# A nanobody against phosphoenolpyruvate guanylyltransferase

A methionine sits in the middle of the site, on a helix of the target, bacterial phosphoenolpyruvate guanylyltransferase. Arginines precede it, and beyond it small hydrophobic residues lead to a pair of tyrosines. The binder is a 113-residue nanobody. All structures and binding effects described here are inferred by computation, and none has been measured.

Target sequence: MTLWAIVPVKPLQRGKSRLSSILSVTERTTLNQSMLINTLKTLKSVNEIDTVLVVSRDPAALAVARDFDAKTVLEDGNPELNTALRRAAMVAIAYYANQILVMPADLPLVKVEHIKSILALSGKAPELIIAPDRRKDGTNALYINPADLIDFYYGPGSFKKHLKAAEIKGAAIQIVENEALGLDLDLPEDLQLLTEIESSVKTGITA

Starting nanobody: DVQLVESGGGLVQPGGSLRLSCAASESIFSFYFIAWYRQGPGEQRELVAVIDQGGIQFYADSVKGRFTISRDNAKNMVYLLMSNLRPEDTAVYYCNRRIPGPWGQGTQVTVSS

Numbering runs sequentially along each chain and follows no antibody scheme. Mutations are always in the nanobody, and each mutant is made from and compared with the working design, the best so far.

In the starting model, the nanobody's Tyr32, Phe33, Val50 and Asp52 surround the target's Met90. Framework residues Tyr37 and Leu47 cover the target's stretch from Ala94 to Tyr96.

## CDR2 along the target helix

Q: With isoleucine 56 to leucine and isoleucine 99 to tyrosine, does the mutant retain, exceed or fall short of the starting design's binding?

A: It is predicted to exceed it by a wide margin. In CDR2, Ile56 rested on the target's Arg87, whereas Leu56 also reaches Arg86 and Met90. Leucine branches farther from the backbone, which may help it span these long side chains. In CDR3, Tyr99 keeps the contact with the target's Tyr96.

Elsewhere, the nanobody's Asp52 gains a salt bridge to the target's Arg86. Its Tyr32 trades Met90 and a hydrogen bond to the Arg86 backbone for contact with the target's Asp148, and its Phe58 leaves the target's Tyr95. The credit cannot be divided from this mutant alone, and both mutations enter the working design.

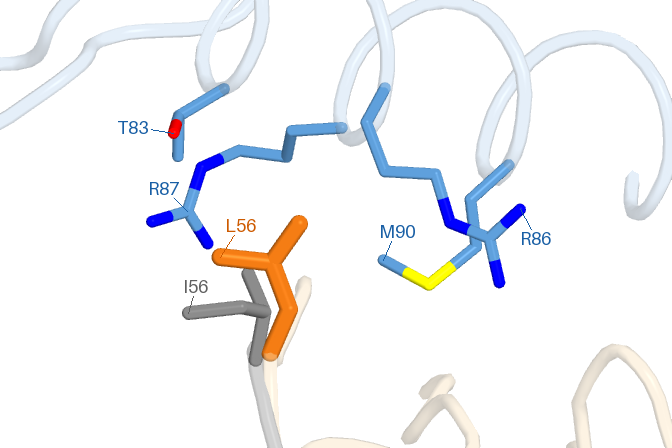
Isoleucine 56 to leucine, with the old binder laid onto the new pose, shows the old side chain in gray, the new in orange and the target's Thr83, Arg86, Arg87 and Met90 in blue. Only one of the repeated predictions is pictured each time, with dashes for its possible hydrogen bonds; the text counts only contacts that most of the models share.

Q: What impact does glutamine 57 to lysine have on binding strength?

A: Predicted binding strength is essentially unaffected. This CDR2 residue hydrogen-bonds to the target's Arg87 through its backbone, which lysine does equally well. Gln57 stays.

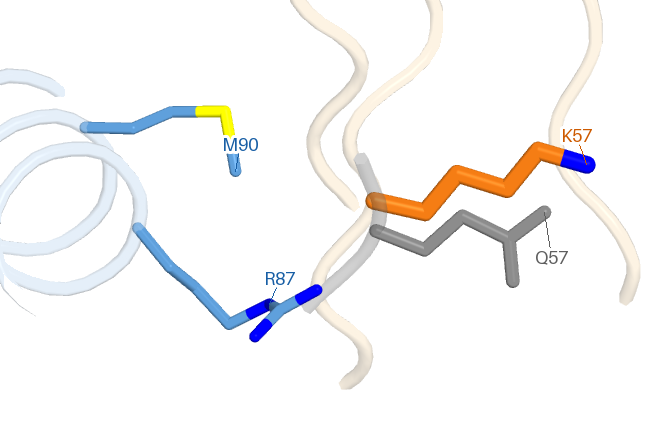
Glutamine 57 to lysine is shown beside the target's Arg87 and Met90.

Q: What is the consequence of phenylalanine 58 to tyrosine for target engagement?

A: Probably no change in engagement, by the prediction. The CDR2 ring lies against the target's Val73 and Val91. Tyrosine preserves that fit and adds contact with Arg87, without an evident benefit, so Phe58 stays.

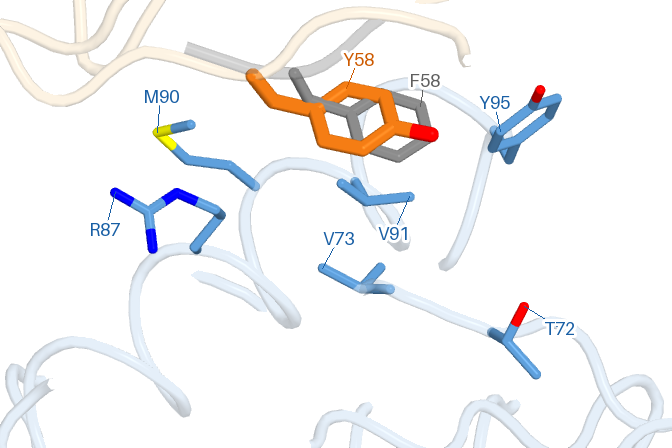
Phenylalanine 58 to tyrosine is shown near the target's Val73, Arg87, Val91 and Tyr95.

Q: What would you expect leucine 56 to valine, glutamine 57 to threonine and tyrosine 99 to isoleucine to do together, if anything?

A: They are predicted to weaken binding greatly. The shorter Val56 keeps the target's Arg87 but loses Arg86 and Met90. Thr57 only grazes Arg87, without the backbone hydrogen bond, while Ile99 still meets the target's Tyr96. Thinner coverage of the helix is a plausible cause, though no single mutation is isolated. None is kept.

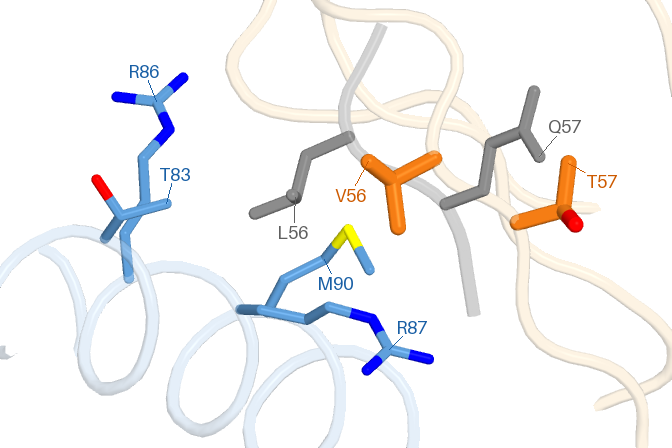
Leucine 56 to valine and glutamine 57 to threonine are shown with the target's Thr83, Arg86, Arg87 and Met90.

Q: After phenylalanine 58 to asparagine, how well does the nanobody bind?

A: Far less well than before, according to the model, which can no longer place it reliably on the target. A small polar amide is probably a poor substitute for a ring covering the target's hydrophobic Val73 and Val91. Phe58 stays.

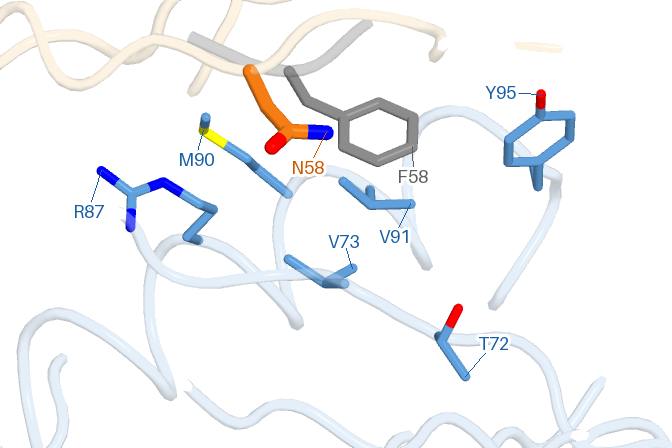
Phenylalanine 58 to asparagine is shown near the target's Val73, Arg87, Val91 and Tyr95.

## CDR1 and CDR2 around Met90

Q: What is the binding outcome of phenylalanine 33 to leucine, isoleucine 51 to leucine and leucine 56 to glutamine?

A: A predicted reduction. In CDR1, Leu33 keeps the target's Met90 and Ile93 but loses Ala94. Position 51 of CDR2 skims Met90 both before and after. The polar Gln56 only brushes the target's Thr83, Arg87 and Met90, where leucine sat snugly on the helix. Either loss could matter, and the mutant is set aside.

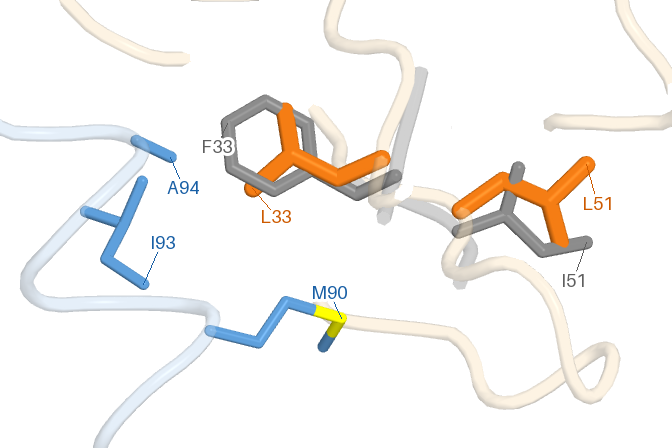
Phenylalanine 33 to leucine and isoleucine 51 to leucine are shown with the target's Met90, Ile93 and Ala94.

Q: Does the phenylalanine 33 to isoleucine mutant retain, exceed or fall short of the working design's binding?

A: It exceeds it in the prediction. Both side chains touch the target's Met90, Ile93 and Ala94, so the contacts do not explain the gain. A compact, branched side chain may simply fit this hydrophobic patch more comfortably. Ile33 joins the working design.

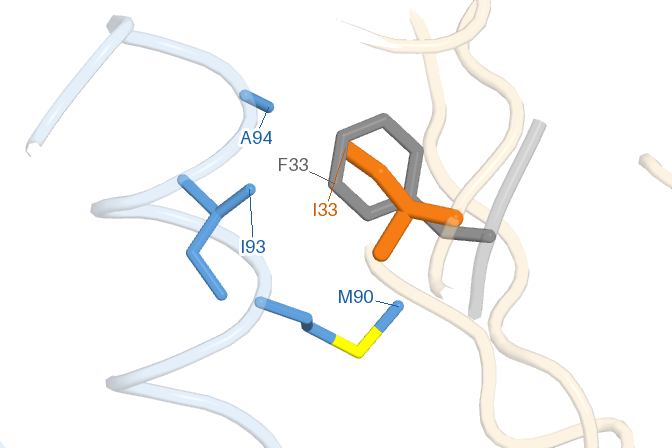
Phenylalanine 33 to isoleucine is shown against the target's Met90, Ile93 and Ala94.

Q: How do leucine 56 to asparagine and tyrosine 99 to serine affect binding strength?

A: Computed binding strength decreases sharply. Asn56 holds Met90 but loses the target's Arg86 and Arg87, while Ser99 still touches the target's Tyr96. The nanobody's Val50 also loses the target's Ala94, and its Gln57 loses the hydrogen bond to Arg87. A new salt bridge from the nanobody's Lys64 to the target's Asp76 evidently does not compensate. Neither mutation is kept.

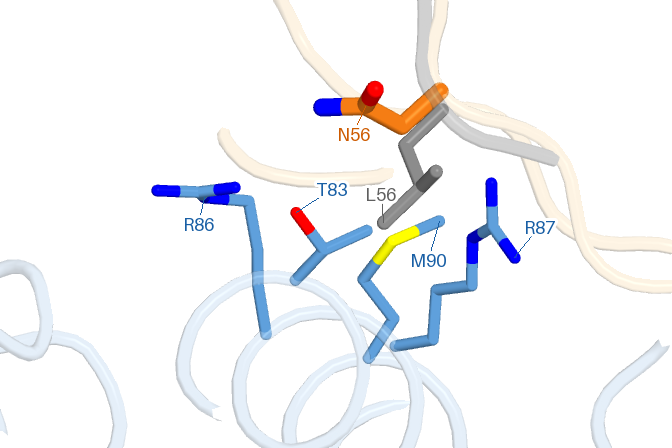
Leucine 56 to asparagine is shown with the target's Thr83, Arg86, Arg87 and Met90.

Q: What does aspartate 52 to tryptophan mean for target engagement?

A: Much weaker engagement is predicted, with no dependable bound arrangement. In CDR2, Asp52 pairs with the target's Arg86 and lies against Met90. Tryptophan removes the negative charge and adds considerable bulk, either of which could disrupt the fit. Asp52 stays.

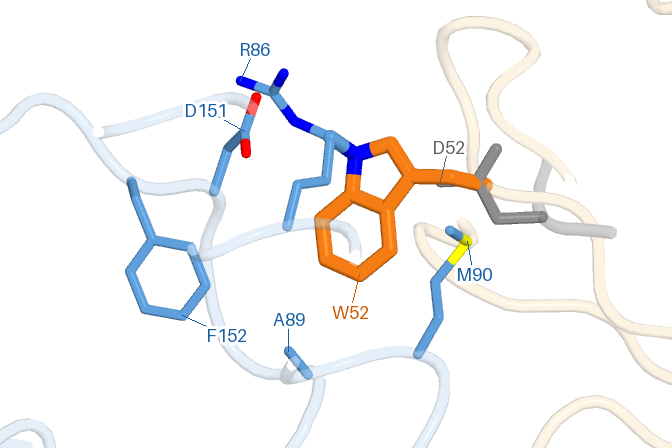
Aspartate 52 to tryptophan is shown near the target's Arg86, Ala89, Met90, Asp151 and Phe152.

Q: What would you expect from glycine 55 to tyrosine combined with phenylalanine 58 to lysine?

A: A severe weakening of predicted binding, and the docking becomes uncertain. Gly55 in CDR2 lightly touches the target's Arg86, and a ring here may crowd or reshape the loop. Lys58 would bring positive charge to the target's valines, near Arg87. The effects cannot be separated, and both mutations are dropped.

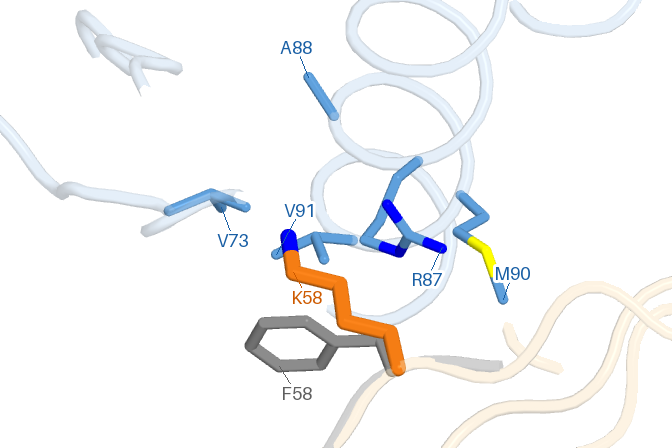
Phenylalanine 58 to lysine, with the mutant laid onto the earlier design's pose, is shown near the target's Val73, Arg87 and Val91.

Q: After leucine 56 to isoleucine, how well does the nanobody bind?

A: Less well than before, in the model. Ile56 touches the target's Arg87 and Met90 but misses Arg86, although the nanobody's Tyr32 now contacts and hydrogen-bonds to that arginine. Since the two side chains are isomers, shape is the likely difference. This reversal suggests that Leu56 contributed to the first mutant's gain, and it stays.

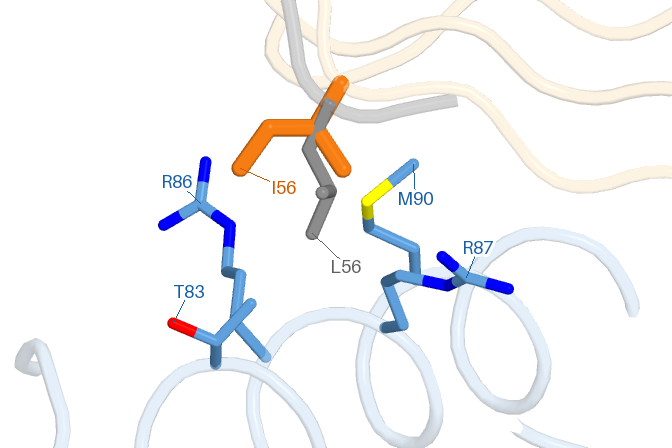
Leucine 56 to isoleucine is shown with the target's Thr83, Arg86, Arg87 and Met90.

Q: What is the binding outcome of valine 50 to phenylalanine?

A: A large predicted reduction, with no trustworthy model of the complex. Val50 of CDR2 nestles against the target's Met90 and Ala94, where there is probably too little room for a ring. Valine stays.

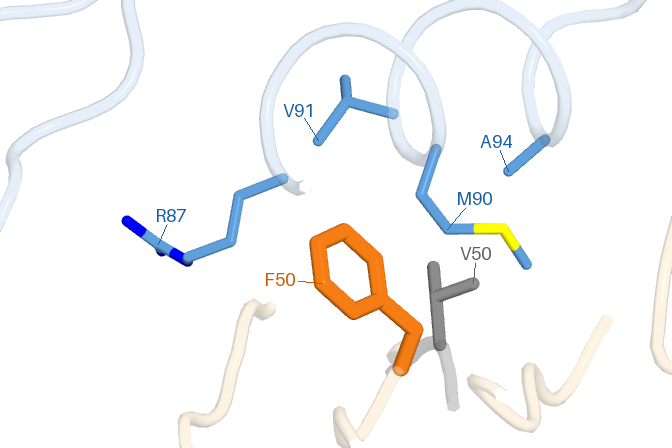
Valine 50 to phenylalanine is shown with the target's Arg87, Met90, Val91 and Ala94.

## The CDR3 edge and the CDR2 face

Q: Does the arginine 98 to methionine mutant retain, exceed or fall short of the working design's binding?

A: It is computed to fall far short, and its placement is unreliable. Arg98 in CDR3 has no consistent target partner in this design, so lost contacts do not explain the result. The position may need a polar side chain, perhaps to support the loop. Arg98 stays.

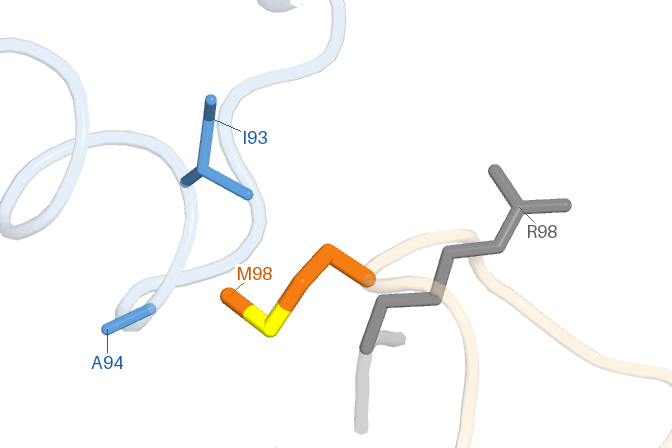
Arginine 98 to methionine is shown near the target's Ile93 and Ala94.

Q: What is the impact of valine 50 to isoleucine, glycine 55 to tyrosine and phenylalanine 58 to proline?

A: Predicted binding strength decreases steeply, and no convincing complex emerges. Ile50 adds bulk beside the target's Met90 and Ala94, and Tyr55 replaces a flexible glycine near Arg86. Pro58 removes the ring from Val73 and Val91 while constraining the nanobody's backbone. Any of these could be responsible, and none is kept.

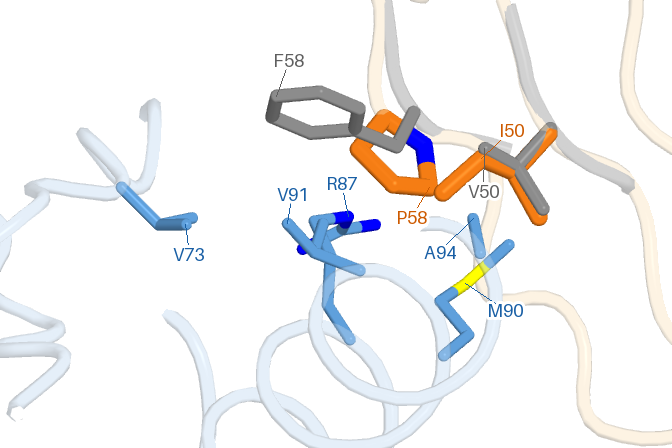
Phenylalanine 58 to proline and valine 50 to isoleucine, with the mutant laid onto the earlier design's pose, are shown near the target's Val73, Met90, Val91 and Ala94.

Q: What follows for target engagement from phenylalanine 58 to leucine?

A: Far weaker engagement is expected, and the model cannot settle how the proteins meet. Leucine is hydrophobic, so that property alone seems insufficient over the target's Val73 and Val91. A broad, flat ring is probably needed, and Phe58 stays.

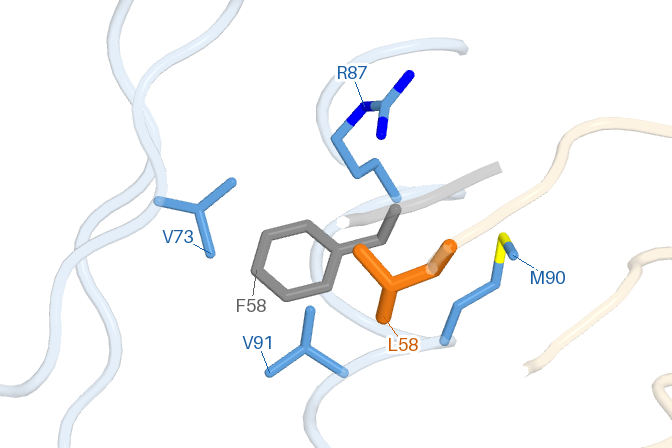
Phenylalanine 58 to leucine is shown with the target's Val73, Arg87, Met90 and Val91.

Q: What would you expect leucine 56 to valine to do on its own, if anything?

A: It is predicted to weaken binding greatly. Val56 retains the target's Met90 but loses Arg86 and Arg87. Valine branches near the backbone like isoleucine and is shorter still, so it probably cannot span the patch. Leu56 stays.

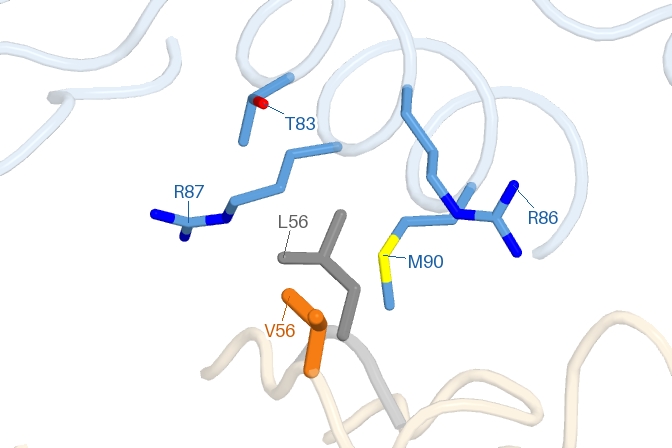
Leucine 56 to valine is shown with the target's Thr83, Arg86, Arg87 and Met90.

Q: After phenylalanine 58 to tyrosine, now with Ile33 present, how well does the nanobody bind?

A: Better than before, by the prediction. Tyr58 keeps the target's Val73 and Val91 and adds Arg87, whose charged end may suit a hydroxyl-bearing ring. The same contacts brought no gain alongside Phe33, so they do not explain the difference. The benefit may depend on context or reflect variation between predictions. Tyr58 joins the working design.

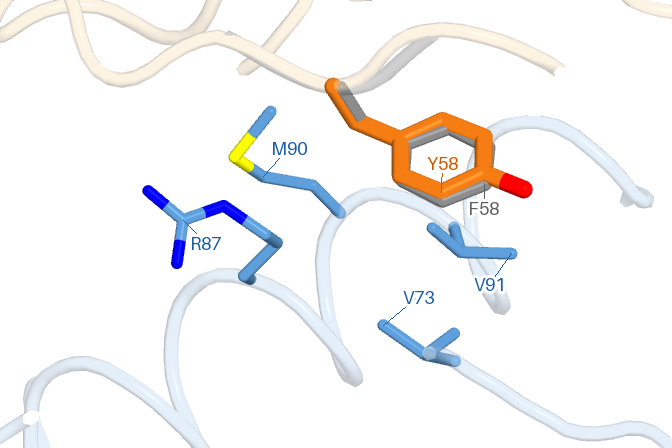
Phenylalanine 58 to tyrosine is shown with the target's Val73, Arg87, Met90 and Val91.

Q: What is the binding outcome of glutamine 53 to asparagine, glutamine 57 to lysine and arginine 98 to asparagine?

A: A predicted improvement. Position 53 in CDR2 has no lasting target contact before or after, and Lys57 preserves the backbone hydrogen bond to the target's Arg87. Arg98, which in the current working design forms a salt bridge with the target's Asp148, gives way to an asparagine that hydrogen-bonds there.

The nanobody's Tyr99 now also touches and hydrogen-bonds to Asp148, and its Tyr37 gains a hydrogen bond to the target's Tyr96. This polar network may account for the gain, but the mutations are not separated, and all three are carried forward.

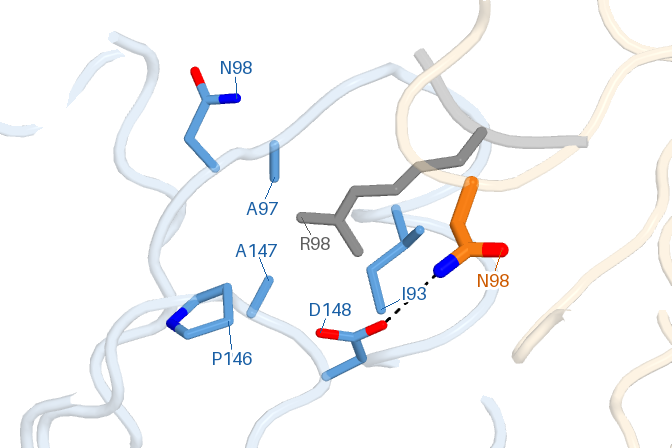
Arginine 98 to asparagine is shown with the target's Ile93, Pro146, Ala147 and Asp148.

## The whole interface

That mutant is the best overall, with a confidently modelled interface and predicted binding far above that of the start. It carries Ile33, Asn53, Leu56, Lys57, Tyr58, Asn98 and Tyr99.

Final nanobody: DVQLVESGGGLVQPGGSLRLSCAASESIFSFYIIAWYRQGPGEQRELVAVIDNGGLKYYADSVKGRFTISRDNAKNMVYLLMSNLRPEDTAVYYCNRNYPGPWGQGTQVTVSS

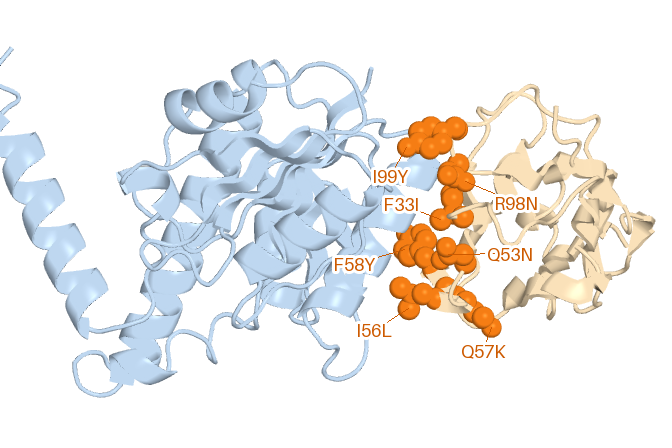
The whole final complex shows the target in pale blue and the nanobody in pale orange, with side chains that differ from the start as orange spheres.

## What the target wants

Around the target's Met90, Ile93 and Ala94, the predictions favor compact hydrophobic side chains: isoleucine at nanobody position 33 and valine at 50. Toward the target's Arg86 and Arg87, they favor aspartate at 52 for the salt bridge and leucine at 56 for its reach. Position 57 binds through its backbone and accepts glutamine or lysine. Over the target's Val73 and Val91, position 58 needs an aromatic ring, with tyrosine matching or exceeding phenylalanine.

At the target's Pro146 and Asp148, the favored design presents Tyr99 and the polar Asn98, though neither is tested as a lone mutation. The nanobody's Tyr37, Leu47, Pro100 and Trp103 cover the target's Ala94 to Tyr96, and are never varied.

The predictions argue against large rings at 50 or 52, isoleucine or valine at 56, non-aromatic residues at 58 and methionine at 98. Polar residues at 56 and tyrosine at 55 also look unfavorable, although they appear only alongside other mutations.